The target is a gamma-glutamylcyclotransferase family protein from an unclassified Pseudoalteromonas.

Target sequence: MTQYYFAFGSNMSAQRLGERLPDAQRVGVAHLPGYRLGFDMLSLDGSGKYTIHRDSDASVYGVVWLLDVEQQEFLHQIEGPRYDVEHIEVTLVDQQEQVRAYCYIANTLDQVALPFDWYLQHVYRGAQEASLPQHYIAEIGRQASIEDLNRERHLREMQIHADQVEKGGS

Starting minibinder: MVMTKKERQEVMKLAKKLFKKYGSKKMYAFLQEQNKILISSLAILDALEEKYGLANNPEFQEFKSEVQKAKNKVDFVFSQFD

Predicted complex (target, then binder):
Amino acid sequence: MTQYYFAFGSNMSAQRLGERLPDAQRVGVAHLPGYRLGFDMLSLDGSGKYTIHRDSDASVYGVVWLLDVEQQEFLHQIEGPRYDVEHIEVTLVDQQEQVRAYCYIANTLDQVALPFDWYLQHVYRGAQEASLPQHYIAEIGRQASIEDLNRERHLREMQIHADQVEKGGS
Amino acid sequence: MVMTKKERQEVMKLAKKLFKKYGSKKMYAFLQEQNKILISSLAILDALEEKYGLANNPEFQEFKSEVQKAKNKVDFVFSQFD
């Protein structure tokens, strides 16, 4: 059964998600009221990753993808046991239509965890690419981050966006 | 030693098959073990290079490069978790 998937973290980036699911079908930008962003999901690599928390005064923006069963199964495996699958109602901004989607919400938290620079870059570039509200993009850009001491990983993750720049530049 | 987009796509295609067959828990354990072996191999190759002056030996450098390429592939798949 195909499902809508609401991405509000690194998978908002088409380049990042394309590394995992090259055939994922983009549906559009969506709005989820009543939640706020957090970076306090504790990842296997010790860094913080994106999650959401209930907050009646806040909103989350993201990108909705349409996934087949195989794509869903793979994504579940790489997101792993530190996220729970939740079904939520989001509003597709262009269509002004409410759709039911699933998303990953952290079940393993660490209040002092910080994202790696390259992870934050995936989120920031995804928000820019989707043309999310400017104040939302700016808030992502102000998130504190840390240097990844695995230099090869850092260079590789940054390369994903350089491939896009190379194609568009001279 | 950065992987090309084509190399990343090829590695991910294989990784998806292995994830489907074995699951993420076994795949994570396998990747951790491979990473340890490759780190040790590169350290040994560095030591041999210095001890025997192999910096300009093309066959040795090609072999070292192939080990590094394998490490890059393992690191790439490993980084897909979370």

All the structures and binding outcomes here are computed predictions, not measurements.

## Trial 1: D75W and F81K

We begin with D75W and F81K. The binder's Asp75, in helix 3, sits near the like-charged target Glu152 and hydrogen-bonds through its backbone to target Arg156. Phe81, in the binder's tail, rests against target Leu44.

This variant is predicted to lose a great deal of affinity, so we keep the starting design. It has no reliable bound pose, leaving us no contacts to explain the loss.

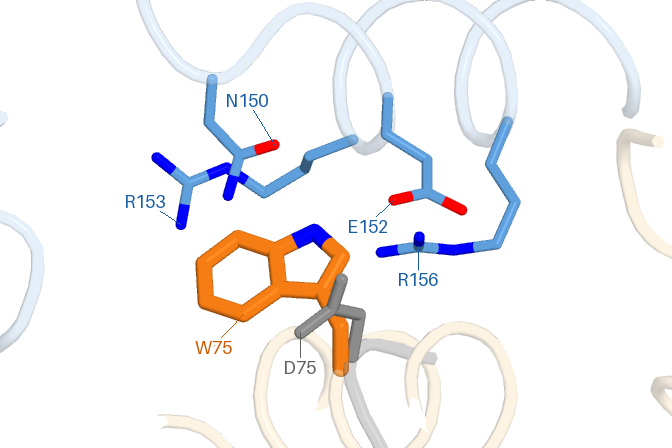
D75W overlaid on the earlier pose near target Glu152 and Arg156, with the old side chain gray, the new one orange and target residues blue. Each close-up shows one of several predicted models, with close polar atoms joined by dashes; the text goes by what most predictions agree on, which may be fewer bonds.

## Trial 2: M12L and S24L

Next come M12L and S24L. Met12, in binder helix 1, touches target Glu19 and Phe74, while Ser24, in helix 2, touches target Gln77.

Our model estimates that the pair sharply diminishes binding, and we drop it. The binder cannot be placed with confidence. Leucine may be too bulky for the serine's spot, but either change could be responsible.

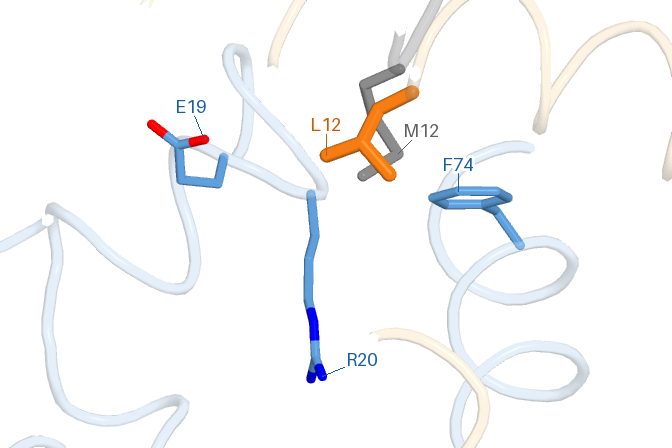
M12L beside target Glu19, Arg20 and Phe74.

## Trial 3: S40G and F76Y

Now consider S40G and F76Y. Ser40, in binder helix 2, has no consistent contact with the target. Phe76, in helix 3, lies against target Arg156.

Introducing these changes raises the predicted affinity, making this the best design so far. Gly40 still has no regular partner. Tyr76 keeps the Arg156 contact and adds packing and a hydrogen bond with target Glu19, while the backbone of binder Ser79 picks up target Arg16. The tyrosine hydroxyl, a good donor for a carboxylate, is the likely reason, though we cannot exclude help from the glycine.

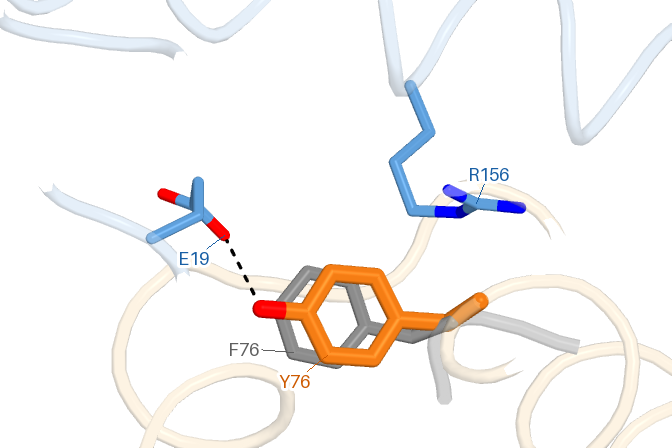
F76Y with target Glu19 and Arg156.

## Trial 4: K16L and S79T

On that design, we try K16L and S79T. Lys16, in binder helix 1, touches target Phe74 and hydrogen-bonds to the backbone of target Arg20. Ser79, in helix 3, hydrogen-bonds to target Arg156 and Glu157.

Taken together, the changes appear to strongly disfavor binding in the model, and neither stays. Leu16 still touches Phe74 but cannot make the lysine's hydrogen bond. Thr79 keeps its bond to Arg156, loses the one to Glu157, and presses against Glu157 and target Trp118. The cost may come from the missing lysine bond or from fitting a branched side chain at 79.

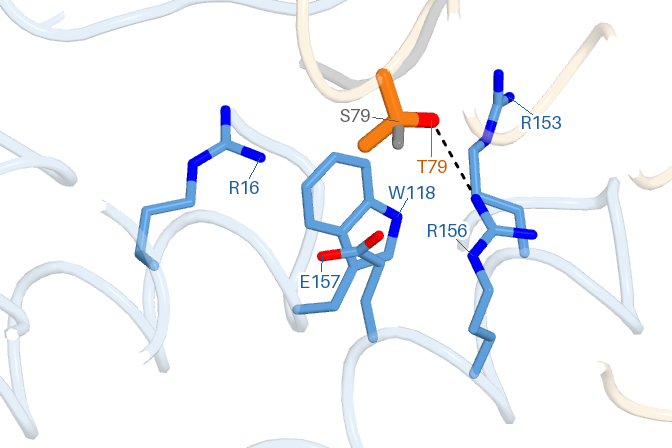
S79T among target Arg16, Trp118, Arg156 and Glu157.

## Trial 5: V2L and S79A

Here V2L comes with S79A. Val2, in the binder's opening loop, currently touches Leu155 and Arg156 on a target helix. Binder Ser79 has its hydrogen bonds to Arg156 and Glu157.

Honestly, this mutant looks like a wash in the prediction, so the best design so far stands. Leu2 touches target Leu155 and Gln159, and Ala79 only grazes the target. Apparently the serine's hydrogen bonds are worth little, unless the leucine is making up for them.

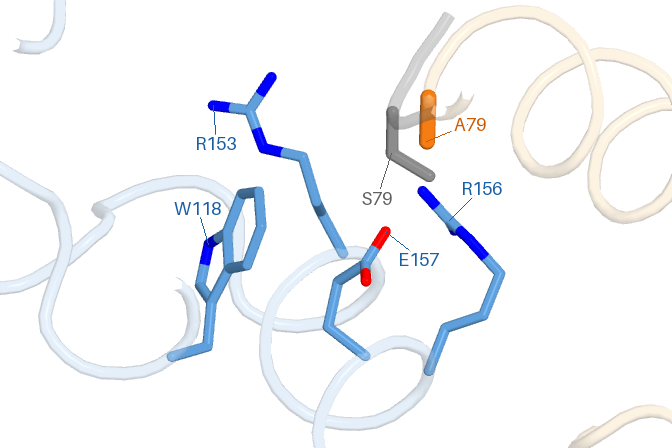
S79A near target Arg153, Arg156 and Glu157.

## Trial 6: V2L and S79D

Now V2L is paired with S79D. We start again from binder Val2 against target Leu155 and Arg156, and binder Ser79 bonded to target Arg156 and Glu157.

Predicted binding is likely better than that of the best design so far, and both changes carry forward. Leu2 touches target Gln159, Asp79 forms salt bridges with target Arg153 and Arg156, and binder Lys71 pairs with target Glu152. Notice that the previous variant also had Leu2, so the difference between them belongs to position 79. A carboxylate probably suits those neighboring arginines better than a neutral group does.

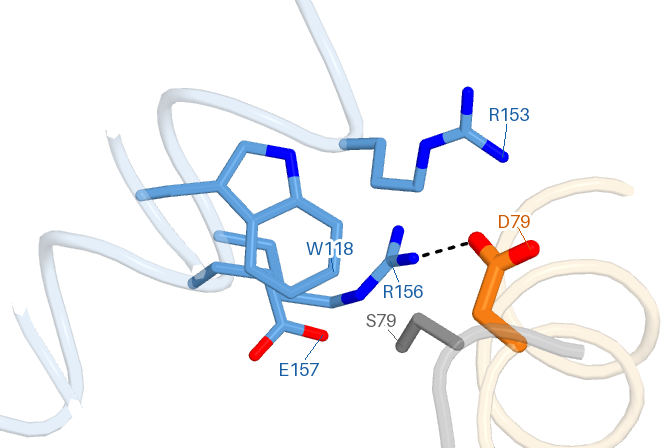
S79D near target Arg153, Arg156 and Glu157.

## Trial 7: S24D and Q80V

Our next changes are S24D and Q80V. Binder Ser24 sits against target Gln77. Gln80, at the end of binder helix 3, hydrogen-bonds to target Arg20 through both side chain and backbone.

The variant loses much of its predicted affinity and is set aside. No dependable pose emerges. Valine cannot make glutamine's side-chain bond, and aspartate may be unwelcome beside Gln77, but those are guesses from chemistry.

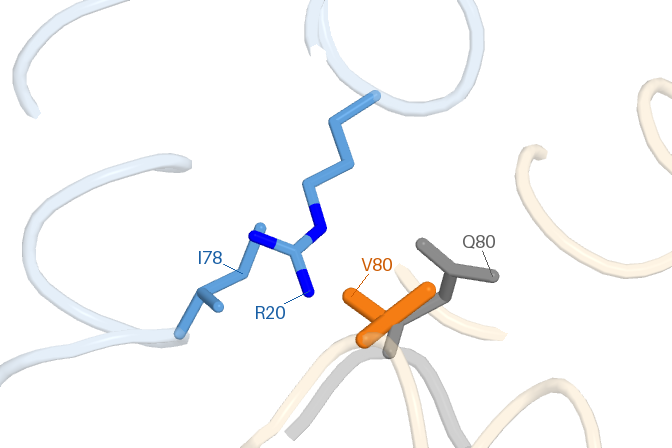
Q80V with target Arg20 and Ile78.

## Trial 8: Y76F and D82N

Now take Y76F and D82N. Binder Tyr76 links target Glu19 and Arg156. Asp82, the binder's last residue, nestles against Met41, Ser43 and Leu44 in a target loop, hydrogen-bonding to Ser43 and to the backbones of Leu44 and target Ile78.

Our model estimates that binding is greatly diminished, so we keep neither change. Phe76 only brushes its neighbors. Asn82 retains the backbone bond to Ile78 but trades the loop contacts for target Glu79 and Tyr83. Losing the hydroxyl and releasing the loop could both contribute.

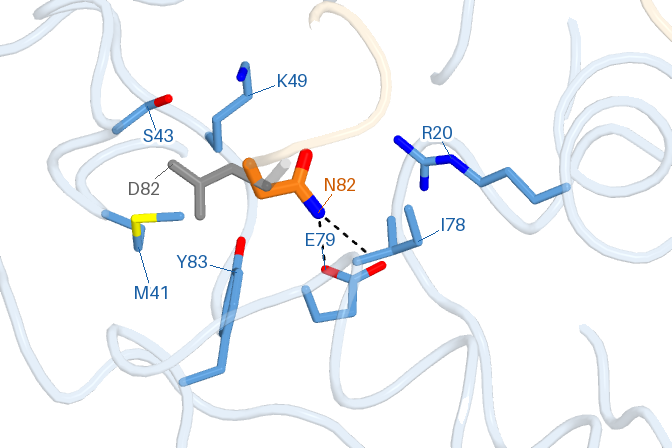
D82N among target Met41, Ser43, Ile78, Glu79 and Tyr83.

## Trial 9: Q68L and D82K

This trial combines Q68L and D82K. Gln68, in binder helix 3, now only skims target Glu152, while binder Asp82 holds the target loop around Ser43.

Introducing the pair lowers the expected affinity, and we leave it behind. Leu68 makes no lasting contact. Lys82 keeps backbone bonds to the loop and forms a salt bridge with target Glu79, but it also approaches the positive target Arg20. That repulsion, plus the lost aspartate side-chain bonds, may outweigh the new bridge.

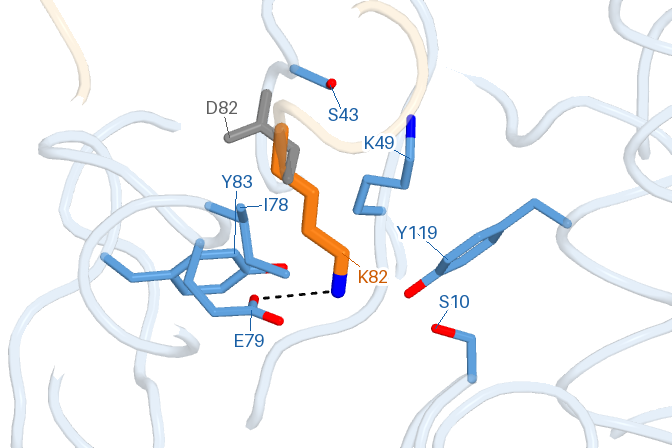
D82K among target Ser43, Lys49, Ile78 and Glu79.

## Trial 10: F19L and Y28F

We turn to the aromatics with F19L and Y28F. Phe19, in binder helix 1, lies across Phe74, Gln77 and Ile78 on a target helix. Tyr28, in binder helix 2, touches target Leu44.

As a pair, these appear to disfavor modelled binding heavily, and both are dropped. Phe28 still touches Leu44, but Leu19 no longer reaches Ile78. This largely hydrophobic patch may need the full ring, although the missing hydroxyl at 28 could matter too.

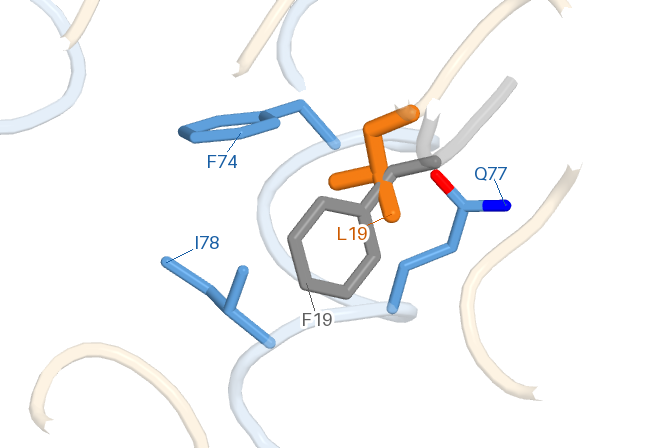
F19L against target Phe74, Gln77 and Ile78.

## Trial 11: S24Q and Y28M

S24Q and Y28M both fall in binder helix 2, where Ser24 meets target Gln77 and Tyr28 meets target Leu44.

Frankly, the prediction looks like a big step backward, and the best design so far stays. The pose is too uncertain to read. A larger residue may again be crowding position 24, though we have not seen that position changed alone.

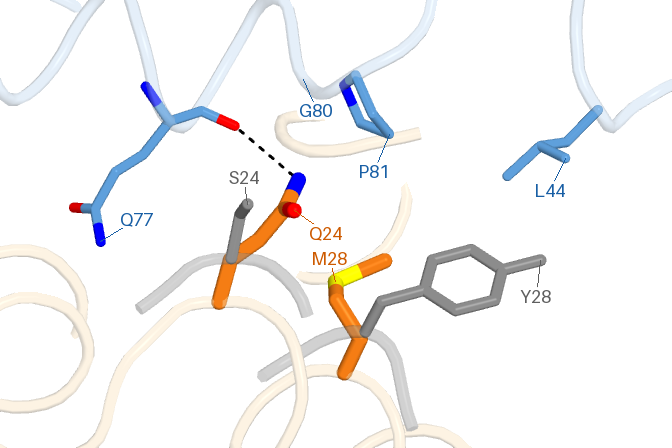
S24Q and Y28M with target Leu44, Gln77, Gly80 and Pro81.

## Trial 12: Q80G and F81V

Next are Q80G and F81V. Binder Gln80 hydrogen-bonds to target Arg20, and its neighbor Phe81 now leans on target Ile78.

Computed binding is likely worse than that of the best design so far, so we move on without them. Gly80 keeps only the backbone bond to Arg20, and Val81 scarcely reaches target Leu44 or Ile78. Shrinking both side chains probably gives up useful contact, and glycine may also loosen the helix end.

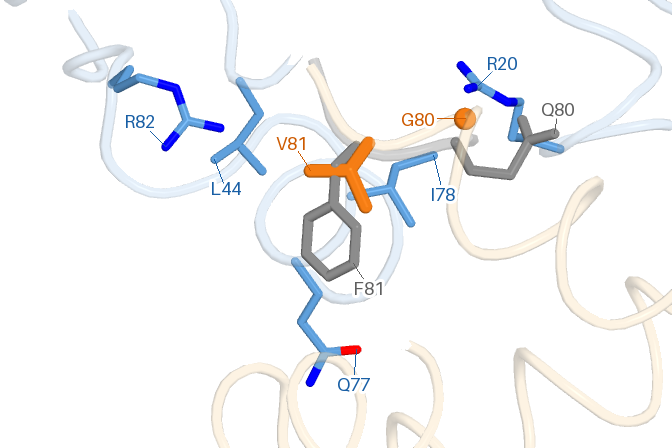
Q80G and F81V with target Arg20, Leu44 and Ile78.

## Trial 13: Y28E and F78L

Now we have Y28E and F78L. Binder Tyr28 rests on target Leu44. Phe78, in binder helix 3, has no persistent target contact.

This variant gains predicted affinity and becomes the best design so far. Glu28 still touches Leu44 and adds a salt bridge to Arg82 in a nearby target loop. Binder Leu78 now reaches Leu44 as well. Either the charge pairing or the added hydrophobic contact could explain the gain, which comes despite lost salt bridges to target Glu70 and Glu152.

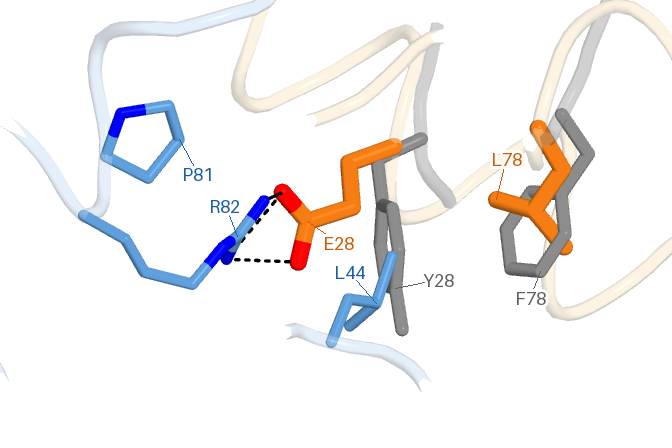
Y28E and F78L with target Leu44, Pro81 and Arg82.

## Trial 14: E28Y and Y76F

E28Y and Y76F restore two starting residues. Going in, binder Glu28 contacts target Leu44 and Arg82, and binder Tyr76 contacts target Glu19 and Arg156.

Our model estimates that this diminishes binding, so Glu28 and Tyr76 stay. Tyr28 touches Leu44 without the salt bridge, and Phe76 loses the Glu19 hydrogen bond and makes only faint contact. That suggests the polar contacts are useful, without telling us which matters more.

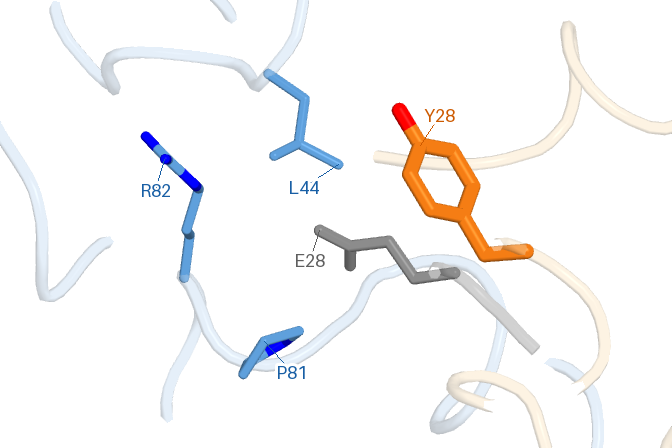
E28Y beside target Leu44, Pro81 and Arg82.

## Trial 15: M12Y and D82N

Here the changes are M12Y and D82N. Binder Met12 touches target Phe74. Binder Asp82 holds the target's Ser43 loop and, in this design, forms a salt bridge with target Arg82.

Introducing them is predicted to lower affinity steeply, and neither is kept. There is no trustworthy pose to inspect. Asparagine removes the side-chain charge and tyrosine adds bulk, so either might disturb the fit.

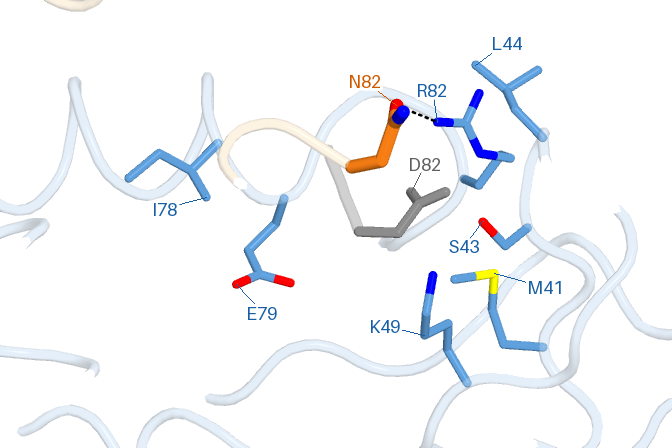
D82N among target Met41, Ser43, Leu44 and Arg82.

## Trial 16: S24T and D82W

Consider S24T with D82W. Binder Ser24 touches target Gln77 and bonds to it through the backbone, while binder Asp82 engages the target's Ser43 loop and Arg82.

Taken together, these appear to disfavor predicted binding by a wide margin, and both are discarded. Thr24 still hydrogen-bonds to Gln77. Trp82 touches target Leu44, but hydrogen-bonds only through its backbone. Meanwhile binder Phe19 loses its packing against target Phe74, Gln77 and Ile78, suggesting that the added bulk shifts the binder off that patch.

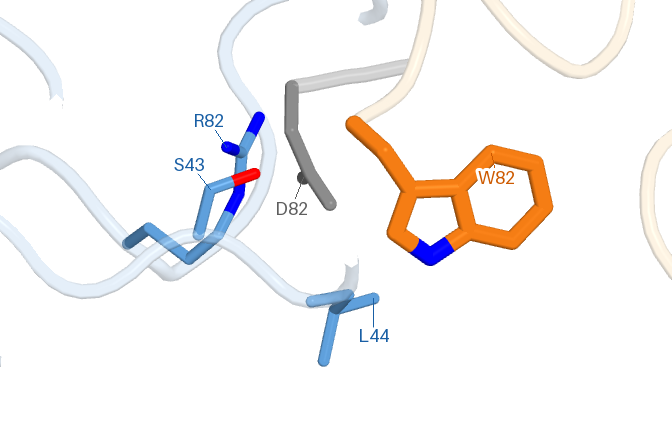
D82W near target Ser43, Leu44 and Arg82, with the old binder overlaid on the new pose.

## What the predictions favor

The overall best comes from trial 13. It carries V2L, Y28E, S40G, F76Y, F78L and S79D, has a confidently modelled interface, and is predicted to bind far better than the start.

Final sequence: MLMTKKERQEVMKLAKKLFKKYGSKKMEAFLQEQNKILIGSLAILDALEEKYGLANNPEFQEFKSEVQKAKNKVDYVLDQFD

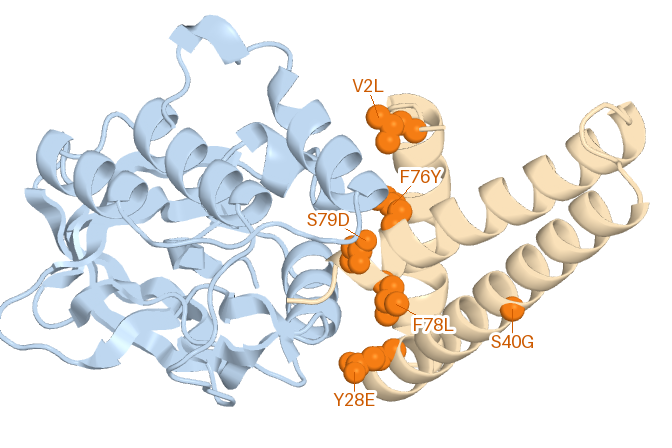
The whole final complex, with the target pale blue, the binder pale orange and side chains that differ from the start as orange spheres.

So what does this target want? The predictions favor acidic side chains facing its arginines: binder Asp79 for Arg153 and Arg156, and binder Glu28 and Asp82 for Arg82, with Asp82 also holding the Ser43 loop. They favor hydrogen-bonding groups too, with Tyr76 for target Glu19, and Lys16 and Gln80 for target Arg20. Hydrophobic packing completes the interface, as binder Met12, Phe19, Leu78 and Phe81 cover target Phe74, Ile78 and Leu44.

Because the changes came in pairs, only Asp79 has a clean comparison behind it. With that caution, the predictions argue against enlarging binder Ser24, shrinking the rings at 19 and 81, removing the hydrogen-bonding groups at 16, 76 and 80, or replacing Asp82 with a neutral, positive or bulky side chain.